Reading a nanobody interface on ORF079, one substitution at a time

Target, ORF079 (possibly one domain of a longer protein): MPEDFKEFSVKVWRTNSNMTQQDVADKLGVTKQSVIRWEKDSTELKGLQLYALAKLFNTEVDYIKAKKI
Starting binder, a nanobody: QVQLQESGGGLVQAGGSLRLSCAASGGNRPILIAAWFRQAPGKAREFAAGIIWPDGDTDYEDSVKGRFTISRDNAKNTMYLQMNSLKPEDTAVYYCAATHRLGYRVRRRPSDYDYWGKGTQVTVSS

Residues are numbered sequentially along each chain shown, not by an antibody scheme. Every structure here is a model, and every effect on binding is a computed estimate; nothing has been measured at the bench.

The target's site combines loops and helices. One loop supplies Glu3, Asp4, Phe5, Lys6 and Phe8; a helix presents Val12, Trp13 and Asn16; further along the chain lie Asn58, Glu60 and Tyr63. The surface therefore mixes charge, polar groups and exposed hydrophobic side chains.

In the starting model, the binder's CDR1 covers the Asn58 region: Asn28 hydrogen-bonds to Asn58, Arg29 pairs with Glu60, and Leu32 rests against Trp13 and Tyr63. CDR2 lies over Lys6 and Phe8, with Asp55 and Asp57 both forming salt bridges to Lys6. CDR3 adds Leu102, near Lys6, Phe8 and Tyr63, along with Tyr104 beside Asp4 and Arg107 paired with Glu3.

Each candidate below is compared with the incumbent, the best design so far. A useful exercise is to guess each result from the old residue's contacts before reading on.

1. The first candidate changes Asp55 to Glu, in CDR2. Asp55 forms a salt bridge with the target's Lys6 and also touches Phe8. The longer acid ranks far worse, and the starting design remains the incumbent. The model finds no reliable placement for Glu55, so its new contacts cannot be read. Since the negative charge is retained, the extra length is the likely problem.

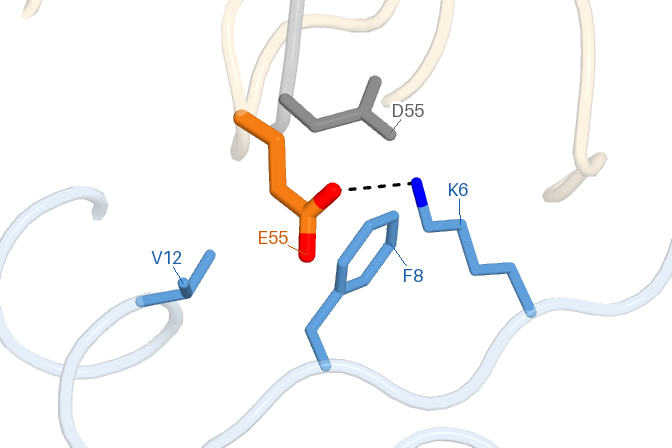
Close-up of Asp55 to Glu, with the old side chain in gray, the new one in orange, and the target's Lys6, Phe8 and Val12 in blue. Dashes in these pictures mark polar contacts in a single prediction; the text goes by what most predictions agree on, which may be fewer bonds.

2. At the same position, the next candidate changes Asp55 to Ile, replacing an acid that pairs with Lys6 by a branched hydrocarbon. It underperforms the incumbent in silico by a wide margin and is set aside. Again no trustworthy placement emerges. Isoleucine has no charge to offer Lys6, which probably accounts for at least part of the predicted loss.

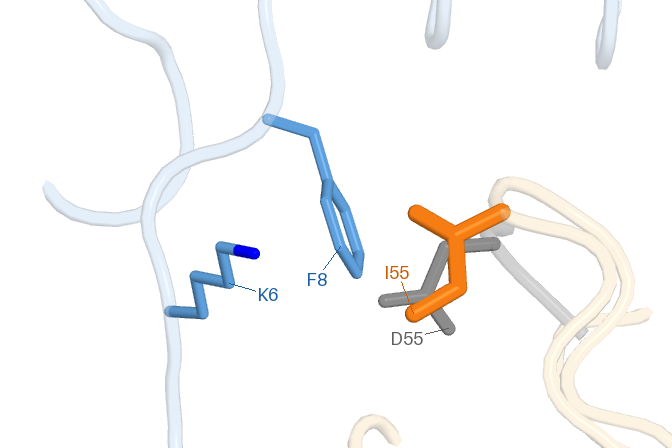
Close-up of Asp55 to Ile, with the target's Lys6 and Phe8.

3. Attention moves to CDR3, where Tyr104 to Ala removes a large aromatic side chain that lies against the target's Asp4. The substitution is predicted to be harmless: the candidate ranks about level with the incumbent, which stays in place. Ala104 still touches Asp4, suggesting that the tyrosine's ring and hydroxyl contribute little here.

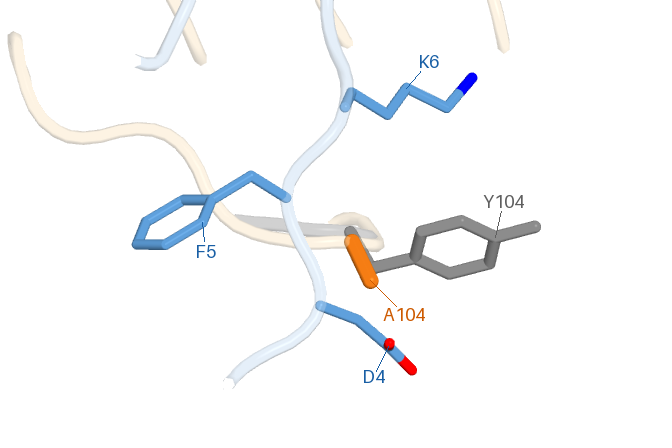
Close-up of Tyr104 to Ala, with the target's Asp4, Phe5 and Lys6.

4. In CDR1, Asn28 to Ile tests a residue that bonds to the target's Asn58 twice over, through its backbone and through its side chain. The candidate ranks worse, and the incumbent is kept. Ile28 retains the backbone hydrogen bond but loses the side-chain one, as a hydrocarbon must. A new backbone hydrogen bond between the binder's Tyr104 and the target's Asp4 does not appear to compensate.

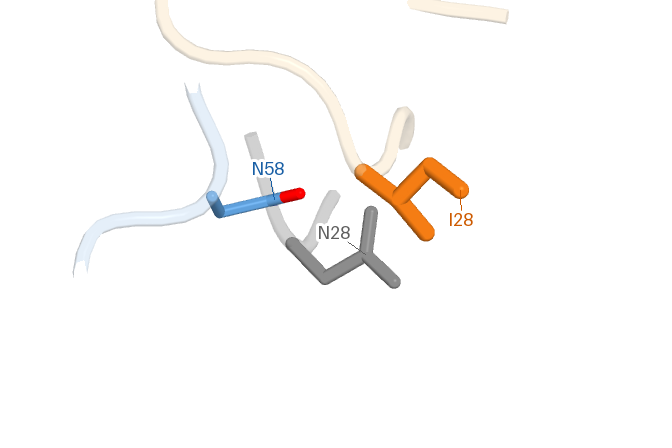
Close-up of Asn28 to Ile, with the target's Asn58.

5. Asp57 to Phe returns to CDR2 and to the second acid paired with Lys6. The aromatic replacement is predicted to be strongly harmful, so Asp57 stays. No dependable position is modelled for Phe57. The likely reason is the exchange of a small negative group for a bulky neutral one beside a lysine.

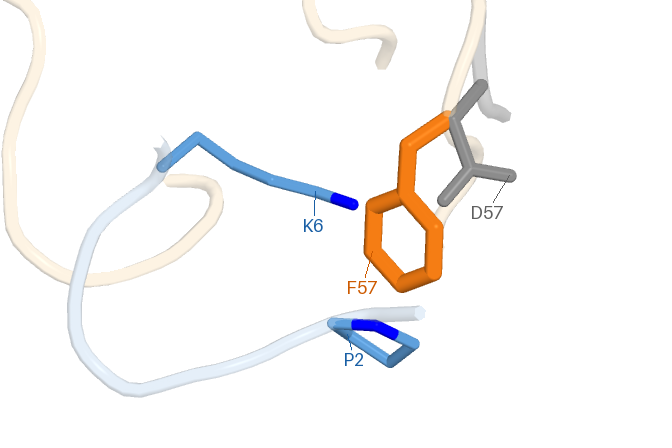
Close-up of Asp57 to Phe, with the target's Pro2 and Lys6.

6. Pro54 to Gln alters the CDR2 residue that touches Phe8 and hydrogen-bonds to Asn16 through its backbone. This candidate is expected to be a much weaker binder than the incumbent and is not carried forward. Its side chain has no confidently modelled contacts. A plausible reading is that glutamine's flexible, polar side chain suits the nonpolar surface around Phe8 poorly.

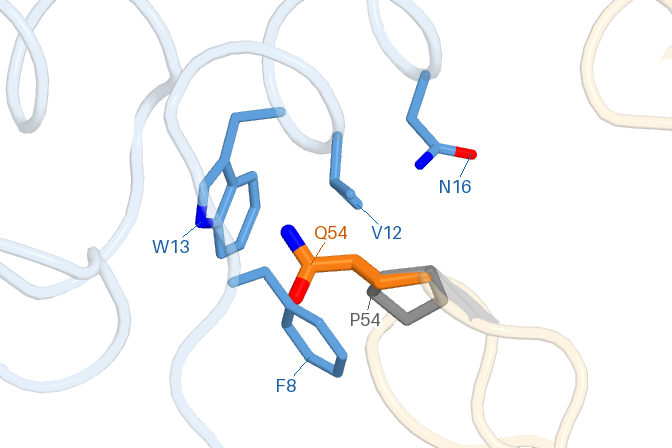
Close-up of Pro54 to Gln, laid onto the earlier design's pose, with the target's Phe8, Val12, Trp13 and Asn16.

7. Tyr104 to Ile revisits the CDR3 position beside Asp4, this time with a mid-sized aliphatic side chain. The candidate outperforms the incumbent in silico and replaces it, so Ile104 is carried forward. Ile104 keeps the contact with Asp4 and adds one with Phe5. That extra hydrophobic contact, which neither tyrosine nor alanine shows, may explain the predicted gain.

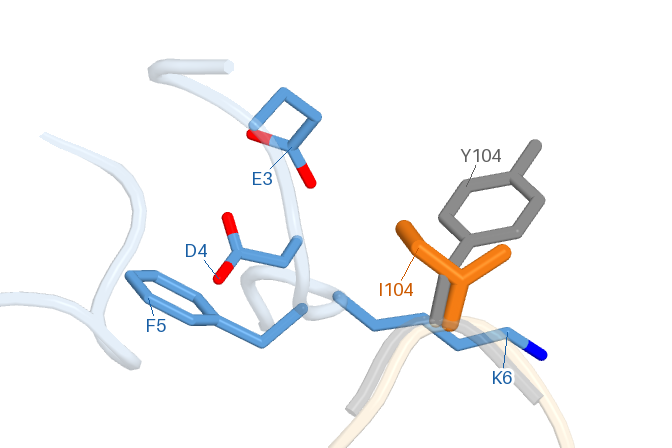
Close-up of Tyr104 to Ile, with the target's Glu3, Asp4, Phe5 and Lys6.

8. With Ile104 in place, Asp55 to Trp puts the largest natural side chain where the short acid pairs with Lys6 and meets Phe8. The result is a large predicted loss, and the incumbent is unchanged. The model cannot place Trp55 with confidence. Both the missing charge and the added bulk could contribute, and this substitution alone cannot separate them.

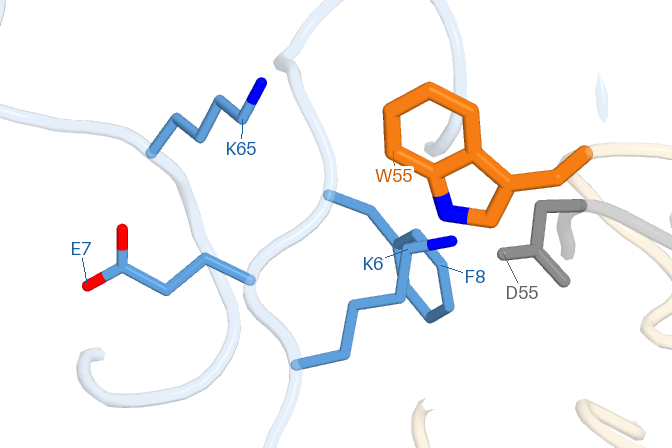
Close-up of Asp55 to Trp, with the target's Lys6, Glu7, Phe8 and Lys65.

9. Gly103 to Ser adds a small polar side chain in CDR3, next to Ile104. In the incumbent, Gly103 makes a backbone-to-backbone hydrogen bond with the target's Lys6. The candidate ranks worse and is dropped. Ser103 has only marginal contact with Asp4 and Lys6, and the hydrogen bond is no longer seen. Even a small side chain may disturb the close backbone approach that glycine permits.

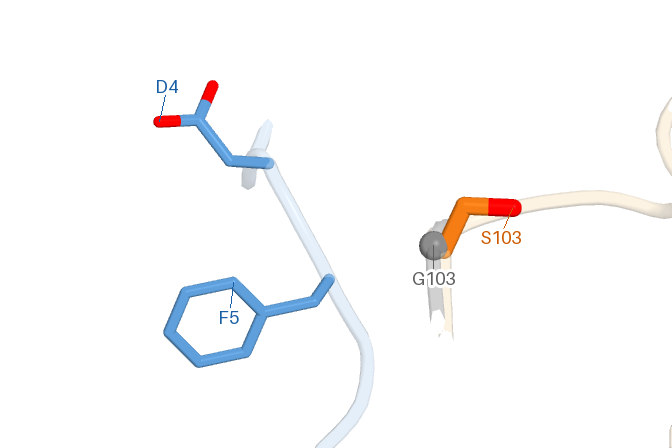
Close-up of Gly103 to Ser, with the target's Asp4 and Phe5.

10. Asp55 to Met offers a long, flexible, uncharged side chain in place of the acid that bridges to Lys6 and touches Phe8. It is predicted to be harmful to a large degree, and Asp55 is retained. No reliable placement is available for Met55. Possible hydrophobic contact with Phe8 evidently does not make up for the lost charge in this model.

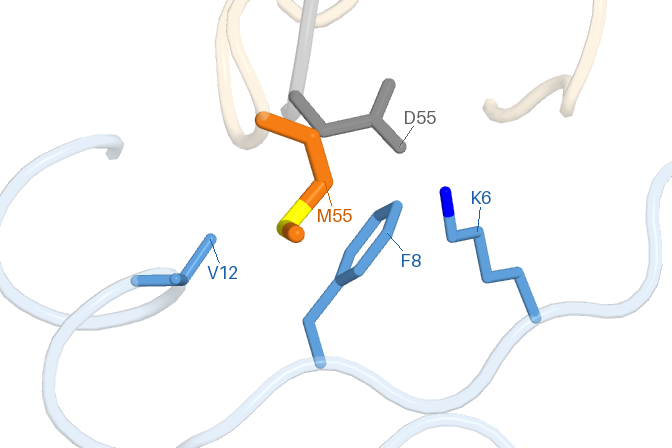
Close-up of Asp55 to Met, with the target's Lys6, Phe8 and Val12.

11. Pro54 to Leu tries an aliphatic side chain at the CDR2 position that touches Phe8 and hydrogen-bonds to Asn16 through its backbone. The candidate ranks far better and becomes the incumbent, now carrying Leu54 and Ile104. Leu54 reaches Phe8, Val12, Trp13 and Asn16. The old hydrogen bond is no longer listed, and elsewhere Asn74 loses its contact with Asn16 and Leu102 its contact with Lys6. The broader hydrophobic contact probably outweighs these losses.

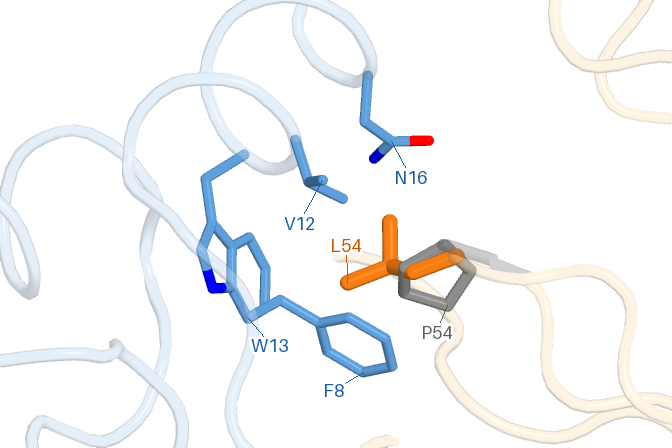
Close-up of Pro54 to Leu, with the target's Phe8, Val12, Trp13 and Asn16.

12. Ile52 to Leu is a subtle CDR2 substitution: the two side chains contain the same atoms but branch differently. Ile52 rests against Lys6 in the incumbent. Despite the similarity, the candidate is predicted to be a far weaker binder, and Ile52 stays. Leu52 still touches Lys6, and the binder's Leu102 even regains contact with that residue. The contacts do not explain the size of the drop.

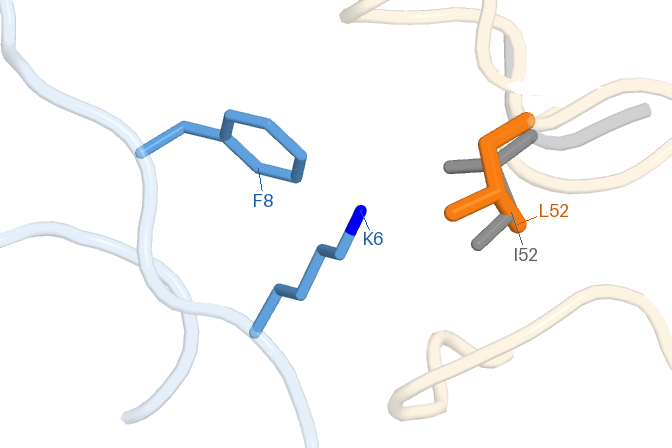
Close-up of Ile52 to Leu, with the target's Lys6 and Phe8.

13. Gly103 to Leu places a much larger side chain at the glycine whose backbone bonds to that of Lys6. The candidate falls far below the incumbent in the ranking and is rejected. Leu103 touches Phe5, but Ile104 loses its own contact there. The backbone bond to Lys6 shifts to Leu102, Ile52 gains Phe8, and Asn74 gains a hydrogen bond to Asn16. These gains do not rescue the candidate; crowding by the bulky side chain is a reasonable suspicion.

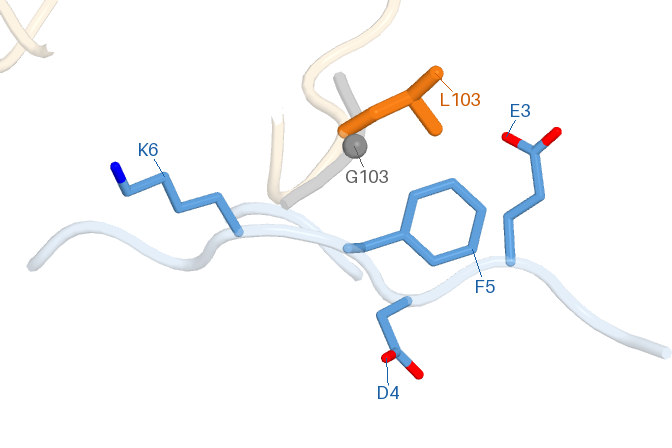
Close-up of Gly103 to Leu, with the target's Glu3, Asp4, Phe5 and Lys6.

14. Asp55 to Asn is a finer test of the salt bridge to Lys6, because asparagine nearly matches aspartate in size and shape but is neutral. The predicted loss is again large, and the incumbent holds. Asn55 receives no confident placement. With size almost constant, the missing negative charge is the most likely cause.

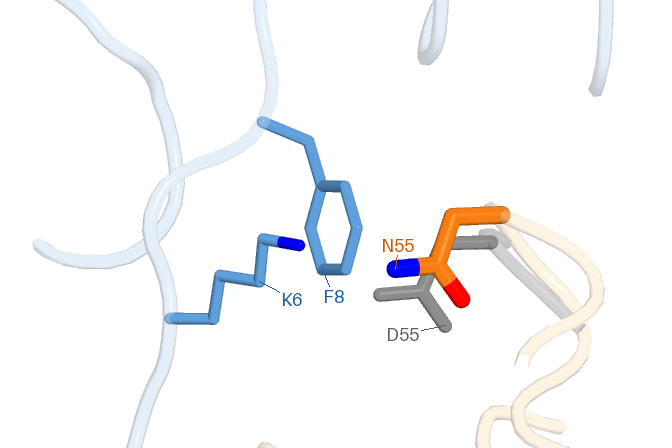
Close-up of Asp55 to Asn, with the target's Lys6 and Phe8.

15. Asp57 to Asn applies the same test to the other acid paired with Lys6. This candidate also ranks worse, though not by the wide margin seen with phenylalanine, and Asp57 is kept. Asn57 makes only slight contact with Lys6, consistent with losing the charge attraction. Leu102 gains contact with Lys6, while Asn28 loses its side-chain hydrogen bond to Asn58, which may add to the deficit.

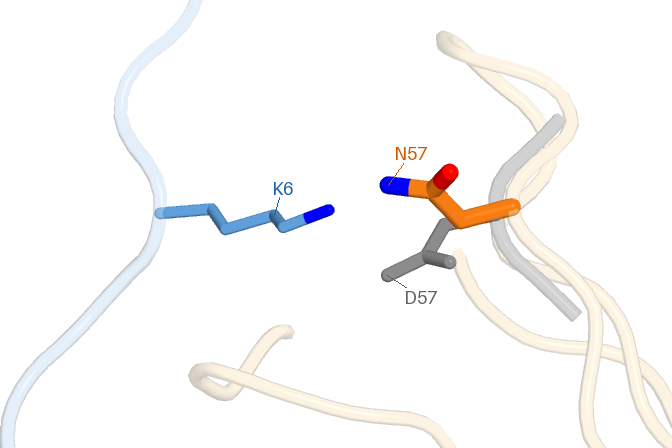
Close-up of Asp57 to Asn, with the target's Lys6.

16. Leu54 to Gly strips away the side chain that meets Phe8, Val12, Trp13 and Asn16. The candidate underperforms the incumbent in silico by a large margin, so Leu54 remains. No confident contacts are modelled for Gly54. Glycine has no side chain with which to cover this hydrophobic patch, and its added backbone flexibility may also hurt.

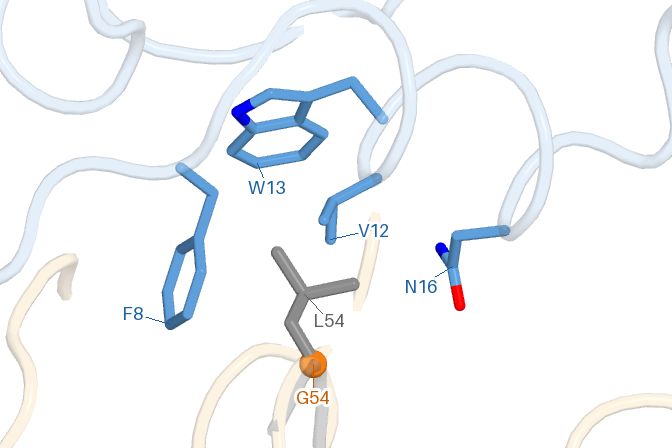
Close-up of Leu54 to Gly, laid onto the earlier design's pose, with the target's Phe8, Val12, Trp13 and Asn16.

The overall best design therefore carries two substitutions, Pro54 to Leu and Tyr104 to Ile. It ranks far better than the starting nanobody, with moderate confidence in its modelled interface.

Final binder: QVQLQESGGGLVQAGGSLRLSCAASGGNRPILIAAWFRQAPGKAREFAAGIIWLDGDTDYEDSVKGRFTISRDNAKNTMYLQMNSLKPEDTAVYYCAATHRLGIRVRRRPSDYDYWGKGTQVTVSS

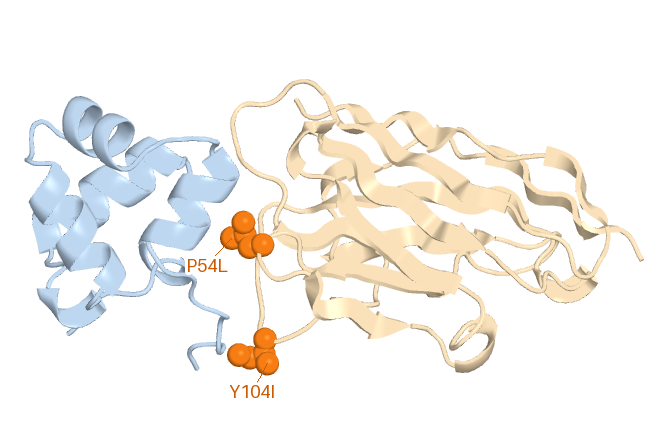
The whole final complex, with the target in pale blue, the binder in pale orange, and the side chains that differ from the start shown as orange spheres.

What does this target want from a binder? The predictions favor an aliphatic side chain at position 54, where leucine covers Phe8, Val12 and Trp13; proline ranks lower, and glutamine and glycine fare badly. They also favor two acids facing Lys6. Position 55 appears to need aspartate specifically, since neither a longer acid nor any neutral replacement tried is tolerated. At position 57, aspartate is again preferred, with asparagine less damaging than phenylalanine.

In CDR3, isoleucine at 104 is favored beside Asp4 and Phe5, while tyrosine and alanine rank about equally below it. Glycine at 103 is best left alone: serine is predicted to hurt, and leucine to hurt more. In CDR1, asparagine at 28 suits Asn58 better than isoleucine does. Isoleucine at 52 is also worth keeping, although the contacts do not reveal why leucine fails.

The model further places Arg29 against Glu60, and Leu32 and Leu102 against the hydrophobic residues near Tyr63, but no substitution tests them here. Overall, the predictions favor matching Lys6 with short negative side chains, covering the Phe8 and Trp13 surface with a compact hydrophobic one, and avoiding bulk where the backbones meet.